# Design review of a nanobody against an ArnR1-like protein

The target was an ArnR1-like winged helix-turn-helix domain-containing protein from Sulfolobaceae.

Target sequence: MALFNKRKRDKYDIYHDILKACKNNVGGINKTRLMYSANLTFEVANKYLPLLEKCGLIIRKDNLYFITNKGEEVLQKLTRFKEIKGEMKEIVEKLKEELPH

Starting nanobody, numbered sequentially along the chain: EVQLVESGGGQVETGGSLRLSCQASGSISSILALAWFRQRPGKEREFVATIDVSDGRTTYGSSVKGRFTISRDNAKSTVYLQMNSLKPEDTAVYYCYADLRTSESWGQGTQVTVSS

Folding the sequences together gives this model.
Amino acid sequence: MALFNKRKRDKYDIYHDILKACKNNVGGINKTRLMYSANLTFEVANKYLPLLEKCGLIIRKDNLYFITNKGEEVLQKLTRFKEIKGEMKEIVEKLKEELPH
Amino acid sequence: EVQLVESGGGQVETGGSLRLSCQASGSISSILALAWFRQRPGKEREFVATIDVSDGRTTYGSSVKGRFTISRDNAKSTVYLQMNSLKPEDTAVYYCYADLRTSESWGQGTQVTVSS
């Protein structure tokens, strides 16, 4: 159910948006601009940024965030996952029009 | 260490304007960026606007772009948020935020209430 909620991002969407924001900013991105770019509240940023750092997907130096090579590989998988979720959503919408319930 | 003190909050009608101020003091040379966040009732703190100290570049959240303007007065160590065309959904506690090299600082917040 959470994967098909069009109004709410799941954790994989949040990971994707953070990693993408870092990739789009080669020289590093400060925390404020990262929160803007990935549409994060302060509380969400504090929850997820340390997790991504601990897993080696981003590094932090003097409040600038950088994507790592491992982070770029994971971003590619998250991007593909997001595409597949979109395709599934389209199929589900068509099935709802054609099937009972 | 940096202290931030907001002022200028209050009640206004829909379509009205307010100007928030934030006075910075302490080790202000360590500030990399100043920003405004807001916390709507029952919600987390969301980004409103930021200004970079080095080049003055500004960025706005999509819900306020075109209506709000962030600016600063370097001589007074003050950042402002001019809020025009206010809507009831702008009702929140507005916080001044400073991005420091290895830490961050928050003000106590100032209440903005926009009535229908």

Every structure and binding effect described here was predicted by computation, not measured.

Trial 1. For the L100T variant, binding to the target probably improved over the starting design. Both leucine and threonine at this CDR3 position made a backbone hydrogen bond to target N63, so the contacts did not explain the gain. The variant became the parent, the best design so far and the basis for further substitutions.

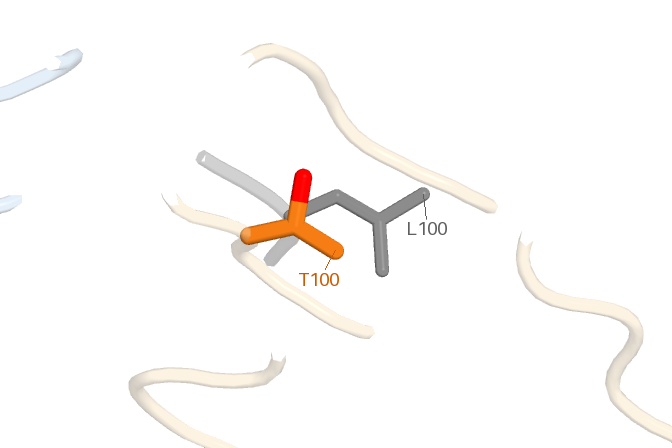
Binder L100T, with the old side chain gray and the new one orange; target residues, blue in close-ups, are too distant to appear here. In every panel, a dashed line is a polar contact in that particular model; the text counts only contacts that most of the models share.

Trial 2. Together, R57G and Y97D were predicted to weaken binding greatly. In the parent, R57 in CDR2 lay against target R33 and made a backbone hydrogen bond to it, while Y97 in CDR3 rested on target M35. The variant could not be placed reliably on the target. Both substitutions removed bulk, but their effects could not be separated.

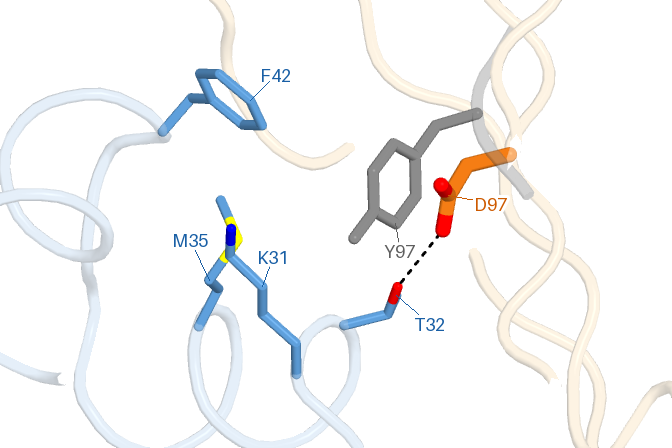
Binder Y97D with target K31, T32, M35 and F42.

Trial 3. Our model estimated that E104V sharply diminished binding. E104 in CDR3 had formed a salt bridge with target K31 and packed against target F42, whereas the variant had no dependable binding mode. Valine cannot pair with a charge or form side-chain hydrogen bonds, so it may have been too nonpolar for this site.

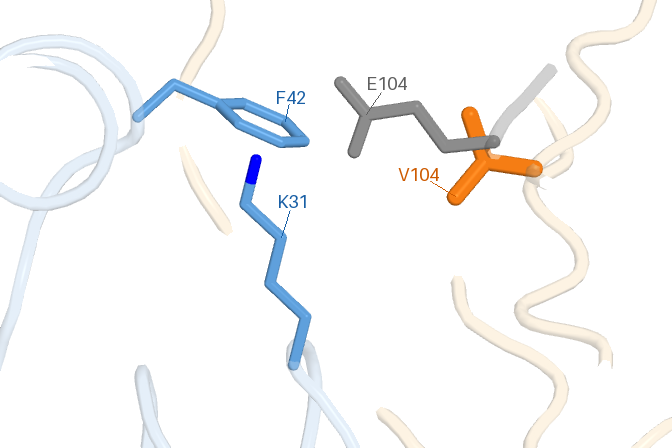
Binder E104V with target K31 and F42.

Trial 4. The D99Y variant was predicted to be a far worse binder than the parent. D99 in CDR3 had touched target N30 and hydrogen-bonded to target N63 and the backbone of target K31 and T32. No credible complex emerged with tyrosine, whose large ring probably could not reproduce the close bonding of a compact carboxylate.

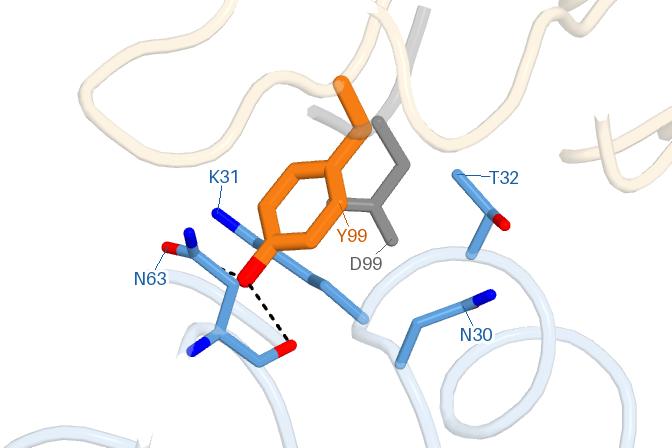
Binder D99Y with target N30, K31, T32 and N63.

Trial 5. With Y97L and D99Y combined, binding probably deteriorated severely. The pair altered both the ring that met target M35 and the aspartate that held the target backbone, and the variant's position was left uncertain. D99Y alone had already caused a large predicted loss, so this showed only that leucine did not rescue it.

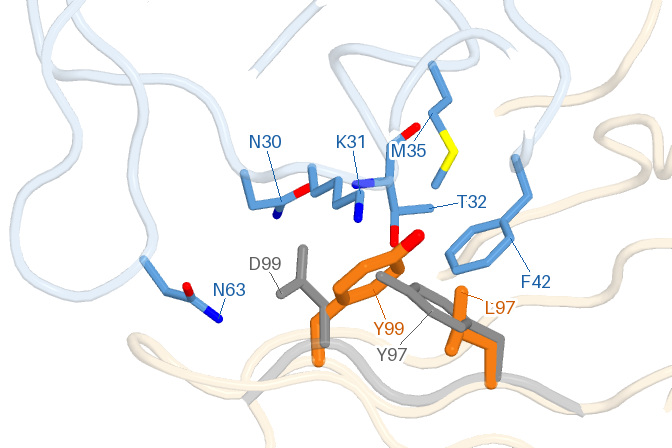
Binder Y97L and D99Y, overlaid on the parent's pose, with target N30, K31, T32, M35, F42 and N63.

Trial 6. S30N left predicted binding about as it was. Neither serine nor asparagine at this CDR1 position kept up a contact with the target, consistent with a mild polar exchange outside the interface. The parent still carried only L100T.

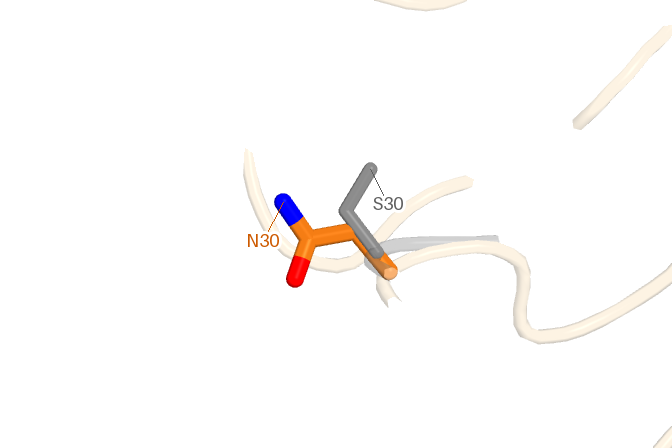
Binder S30N, with no target residue near enough to draw.

Trial 7. Our model estimated that R57D greatly reduced binding. Binder R57 had sat close to the likewise positive target R33, so an acid might have seemed a better partner, yet the variant found no convincing placement. The arginine's packing may have outweighed the repulsion, or another acid may have disturbed CDR2, where D52 already paired with target R33.

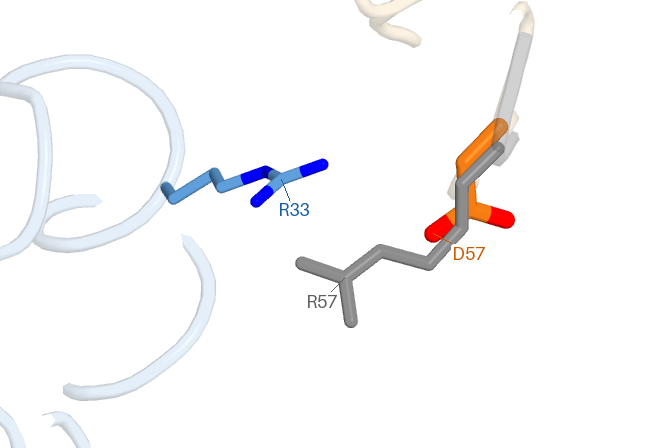
Binder R57D with target R33.

Trial 8. The variant with S30N and E104N was a better binder than the parent in the prediction. Binder position 30 again made no lasting contact. Position 104 gave up its salt bridge to target K31 and its packing against target F42, and only grazed target K31 and N63. Since S30N alone had been neutral, E104N was the likelier cause. Set beside E104V, this suggested that polarity mattered more here than charge. Both substitutions entered the parent.

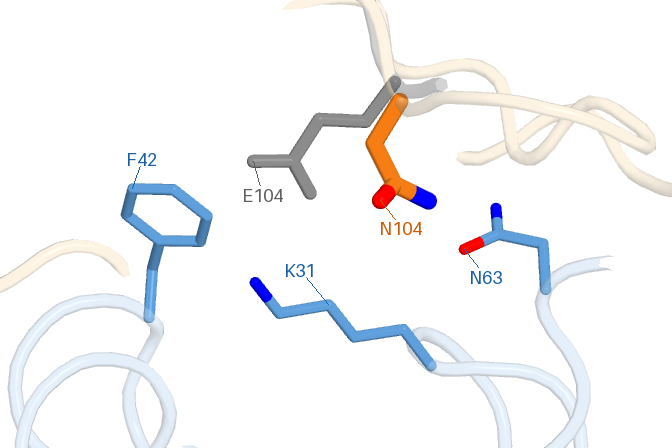
Binder E104N with target K31, F42 and N63.

Trial 9. For the variant with T59E and Y97M, binding probably deteriorated a great deal. T59 in CDR2 had hydrogen-bonded to target R33 and leaned on target Y36, while binder Y97 met target M35. The new complex was too uncertain to interpret. Flexible side chains may have fitted these sites poorly, but neither substitution could be blamed individually.

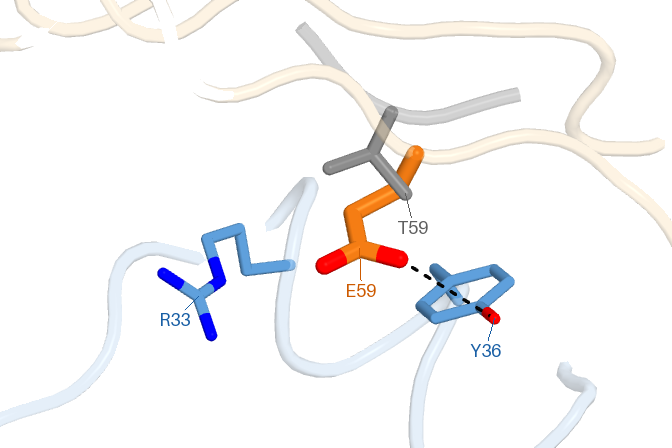
Binder T59E with target R33 and Y36.

Trial 10. The computed effect of Y97F was to weaken binding greatly. Phenylalanine still packed against target M35, as tyrosine had, so the contacts did not account for the loss. The two differ only by a hydroxyl group, which implied that an aromatic ring alone was not enough here.

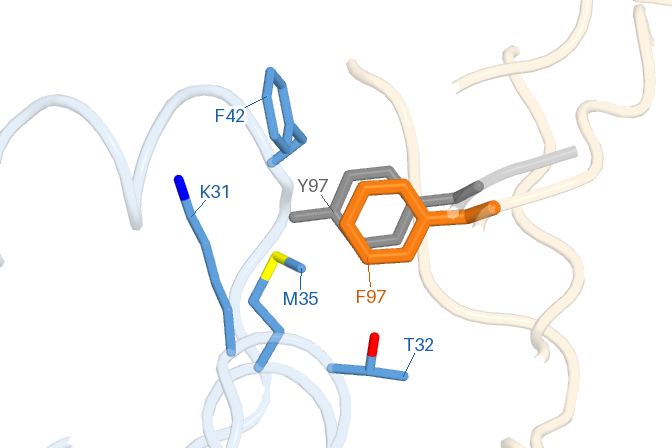
Binder Y97F with target K31, T32, M35 and F42.

Trial 11. By our model's estimate, D99N diminished binding severely. In this parent, D99 touched target N30 and hydrogen-bonded to both the backbone and side chain of target T32. Asparagine is nearly the same size, yet gave no reliable complex. As with D99Y, the likely problem was losing the carboxylate, with its negative charge and paired hydrogen-bond acceptors.

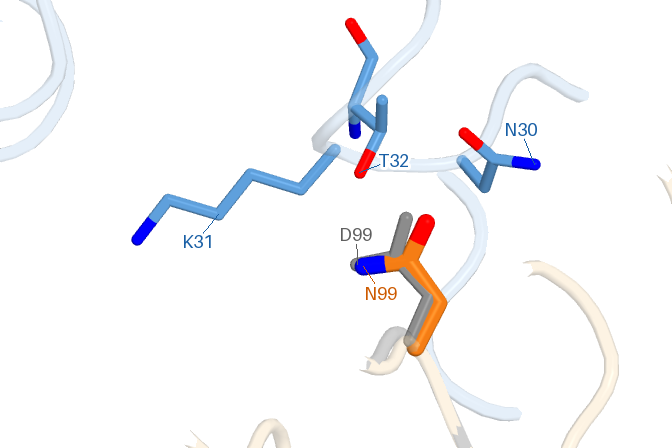
Binder D99N, overlaid on the parent's pose, with target N30, K31 and T32.

Trial 12. The variant carrying D52N and T102I was expected to bind far worse than the parent. D52 had formed a salt bridge with target R33, whereas T102 in CDR3 only brushed target N63. The variant's orientation on the target was unresolved. Loss of the charge pair was a plausible cause, although the trial did not isolate it.

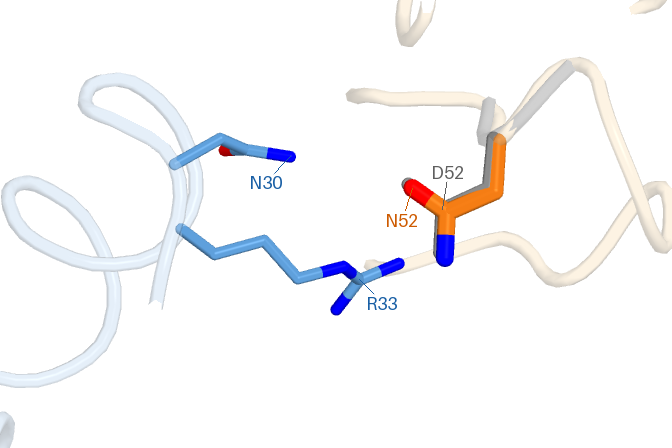
Binder D52N, overlaid on the parent's pose, with target N30 and R33.

Trial 13. With A35S and Y97K, binding probably deteriorated sharply. The nanobody adopted a different pose, in which position 35 in CDR1 kept its marginal contact with target T32. K97 only skimmed target Y36, whereas tyrosine had packed against target M35. A charged lysine may have been a poor partner for methionine, but A35S could also have contributed.

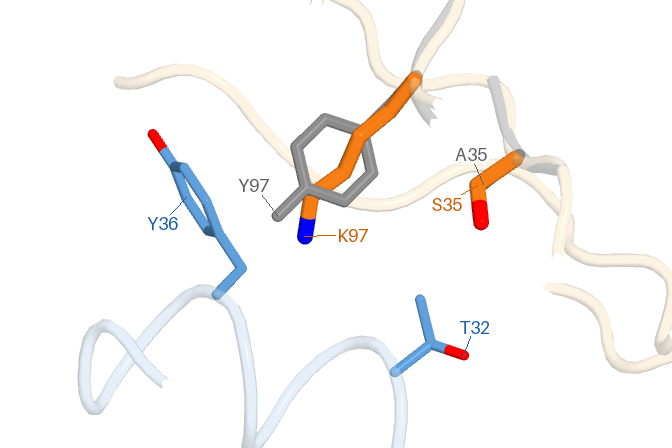
Binder A35S and Y97K with target T32 and Y36, the parent overlaid on the new pose.

Trial 14. Y97Q was predicted to weaken binding by a wide margin. Glutamine replaced the ring that had rested on target M35, and no well-defined complex resulted. Taken with Y97F, this suggested that the site needed both the flat surface and the polar tip of tyrosine.

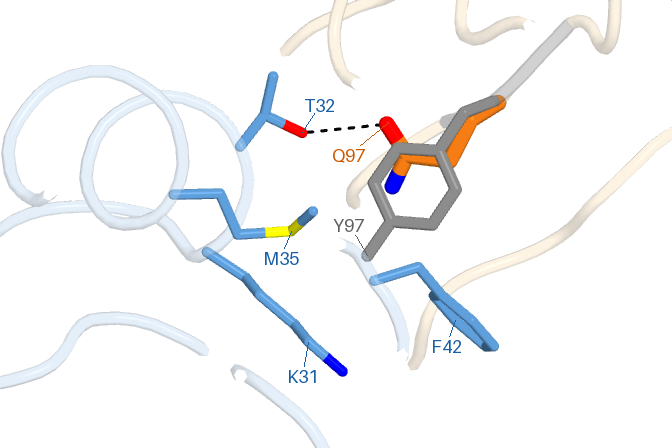
Binder Y97Q with target K31, T32, M35 and F42.

Trial 15. Our model estimated that D52P cut binding steeply. Proline removed the acid that paired with target R33, and the variant could not be positioned with confidence. This fitted an important role for the salt bridge, though proline also restricts the backbone and may have distorted CDR2.

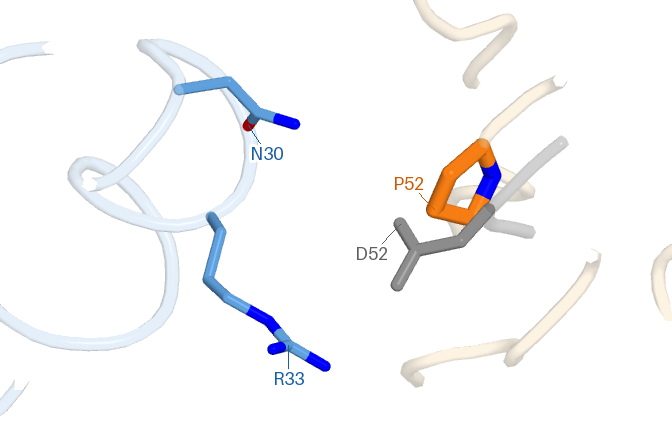
Binder D52P with target N30 and R33.

Trial 16. The variant with T100P and T102V was modelled as a much poorer binder than the parent. T100 had made a backbone hydrogen bond to target N63, which binder T102 touched lightly. No trustworthy placement was found for the variant. Proline lacks an amide hydrogen and could have broken that bond or reshaped CDR3, but a cost from valine was not excluded.

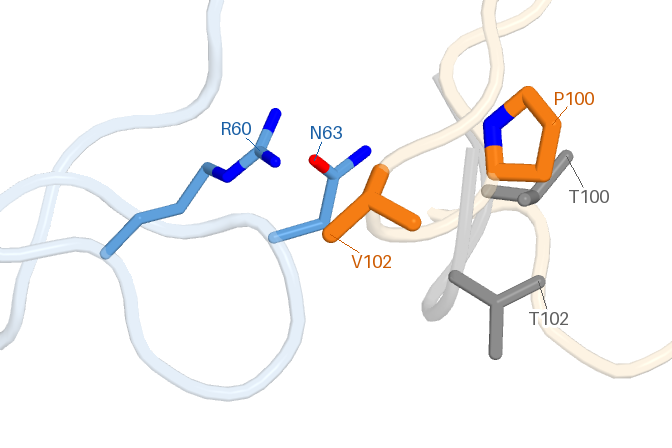
Binder T100P and T102V, overlaid on the parent's pose, with target R60 and N63.

Trial 17. For the V53F variant, binding probably improved. Neither residue at this CDR2 position contacted the target consistently. Elsewhere, however, binder Y97 gained packing against target F42, and binder D99 gained a hydrogen bond to the backbone of target K31. The larger side chain may have acted indirectly by adjusting the binding loops. This variant became the parent.

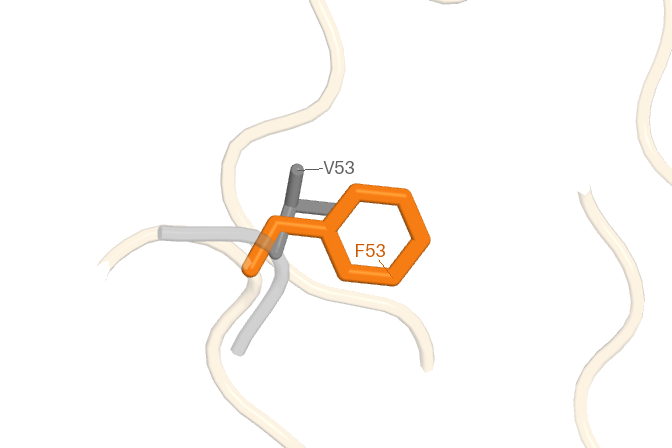
Binder V53F, with no target residue near enough to draw.

Trial 18. The predicted effect of N104F was to weaken binding greatly. Phenylalanine traded the asparagine's hydrogen bond to target N63 for packing against target F42. Binder R57 also gained a backbone hydrogen bond to target R33, while framework F37 lost contact with target T32. As with E104V, a hydrophobic side chain appeared unsuitable here, and the parent was kept.

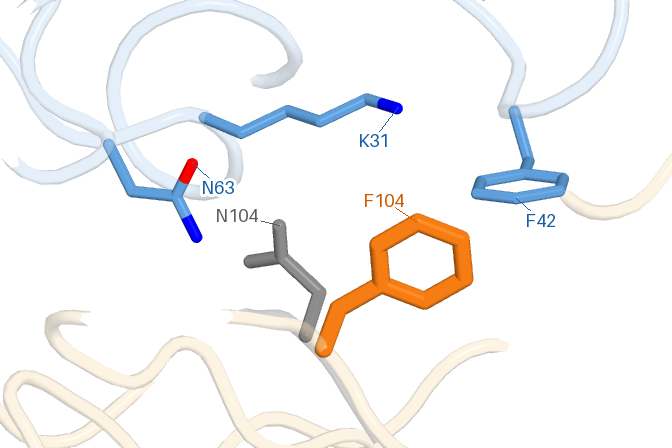
Binder N104F with target K31, F42 and N63.

The best design came from trial 17 and carried S30N, V53F, L100T and E104N. It was predicted to bind far better than the starting nanobody, with a confidently modelled interface.

Final sequence: EVQLVESGGGQVETGGSLRLSCQASGSISNILALAWFRQRPGKEREFVATIDFSDGRTTYGSSVKGRFTISRDNAKSTVYLQMNSLKPEDTAVYYCYADTRTSNSWGQGTQVTVSS

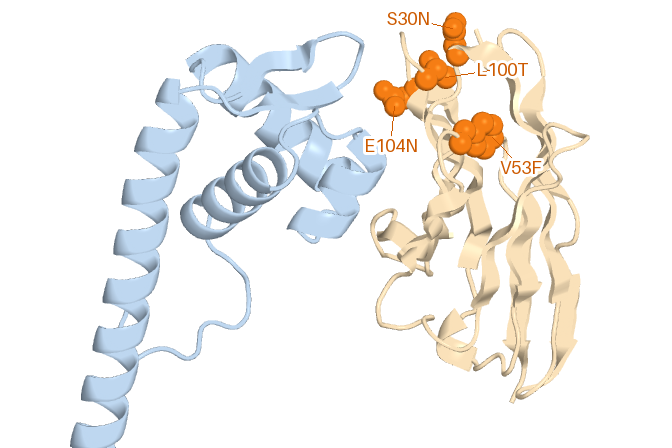
The final complex, with the target pale blue, the binder pale orange and side chains that differ from the start as orange spheres.

The predictions favored aspartate at binder position 99, bonding to target K31 and T32, and tyrosine at 97, lying against target M35 and F42. Even their closest replacements fared badly. They also favored a small polar residue at 104, where asparagine bonded to target N63, along with threonine at 100 and phenylalanine at 53, neither of which added a direct contact. Around target R33, they supported keeping binder D52, R57 and, less certainly, T59.

The framework supplied much of the remaining modelled interface, although it was never varied. Its aromatic F37, F47 and W106 covered target T32, M35, Y36 and F42, while its E44 hydrogen-bonded to target T41 and its R45 formed a salt bridge with target E43. The predictions favored building on that face while avoiding hydrophobic residues at binder position 104, aspartate at 57, loss of the acids at 52 and 99, replacement of Y97 and, tentatively, proline at 100.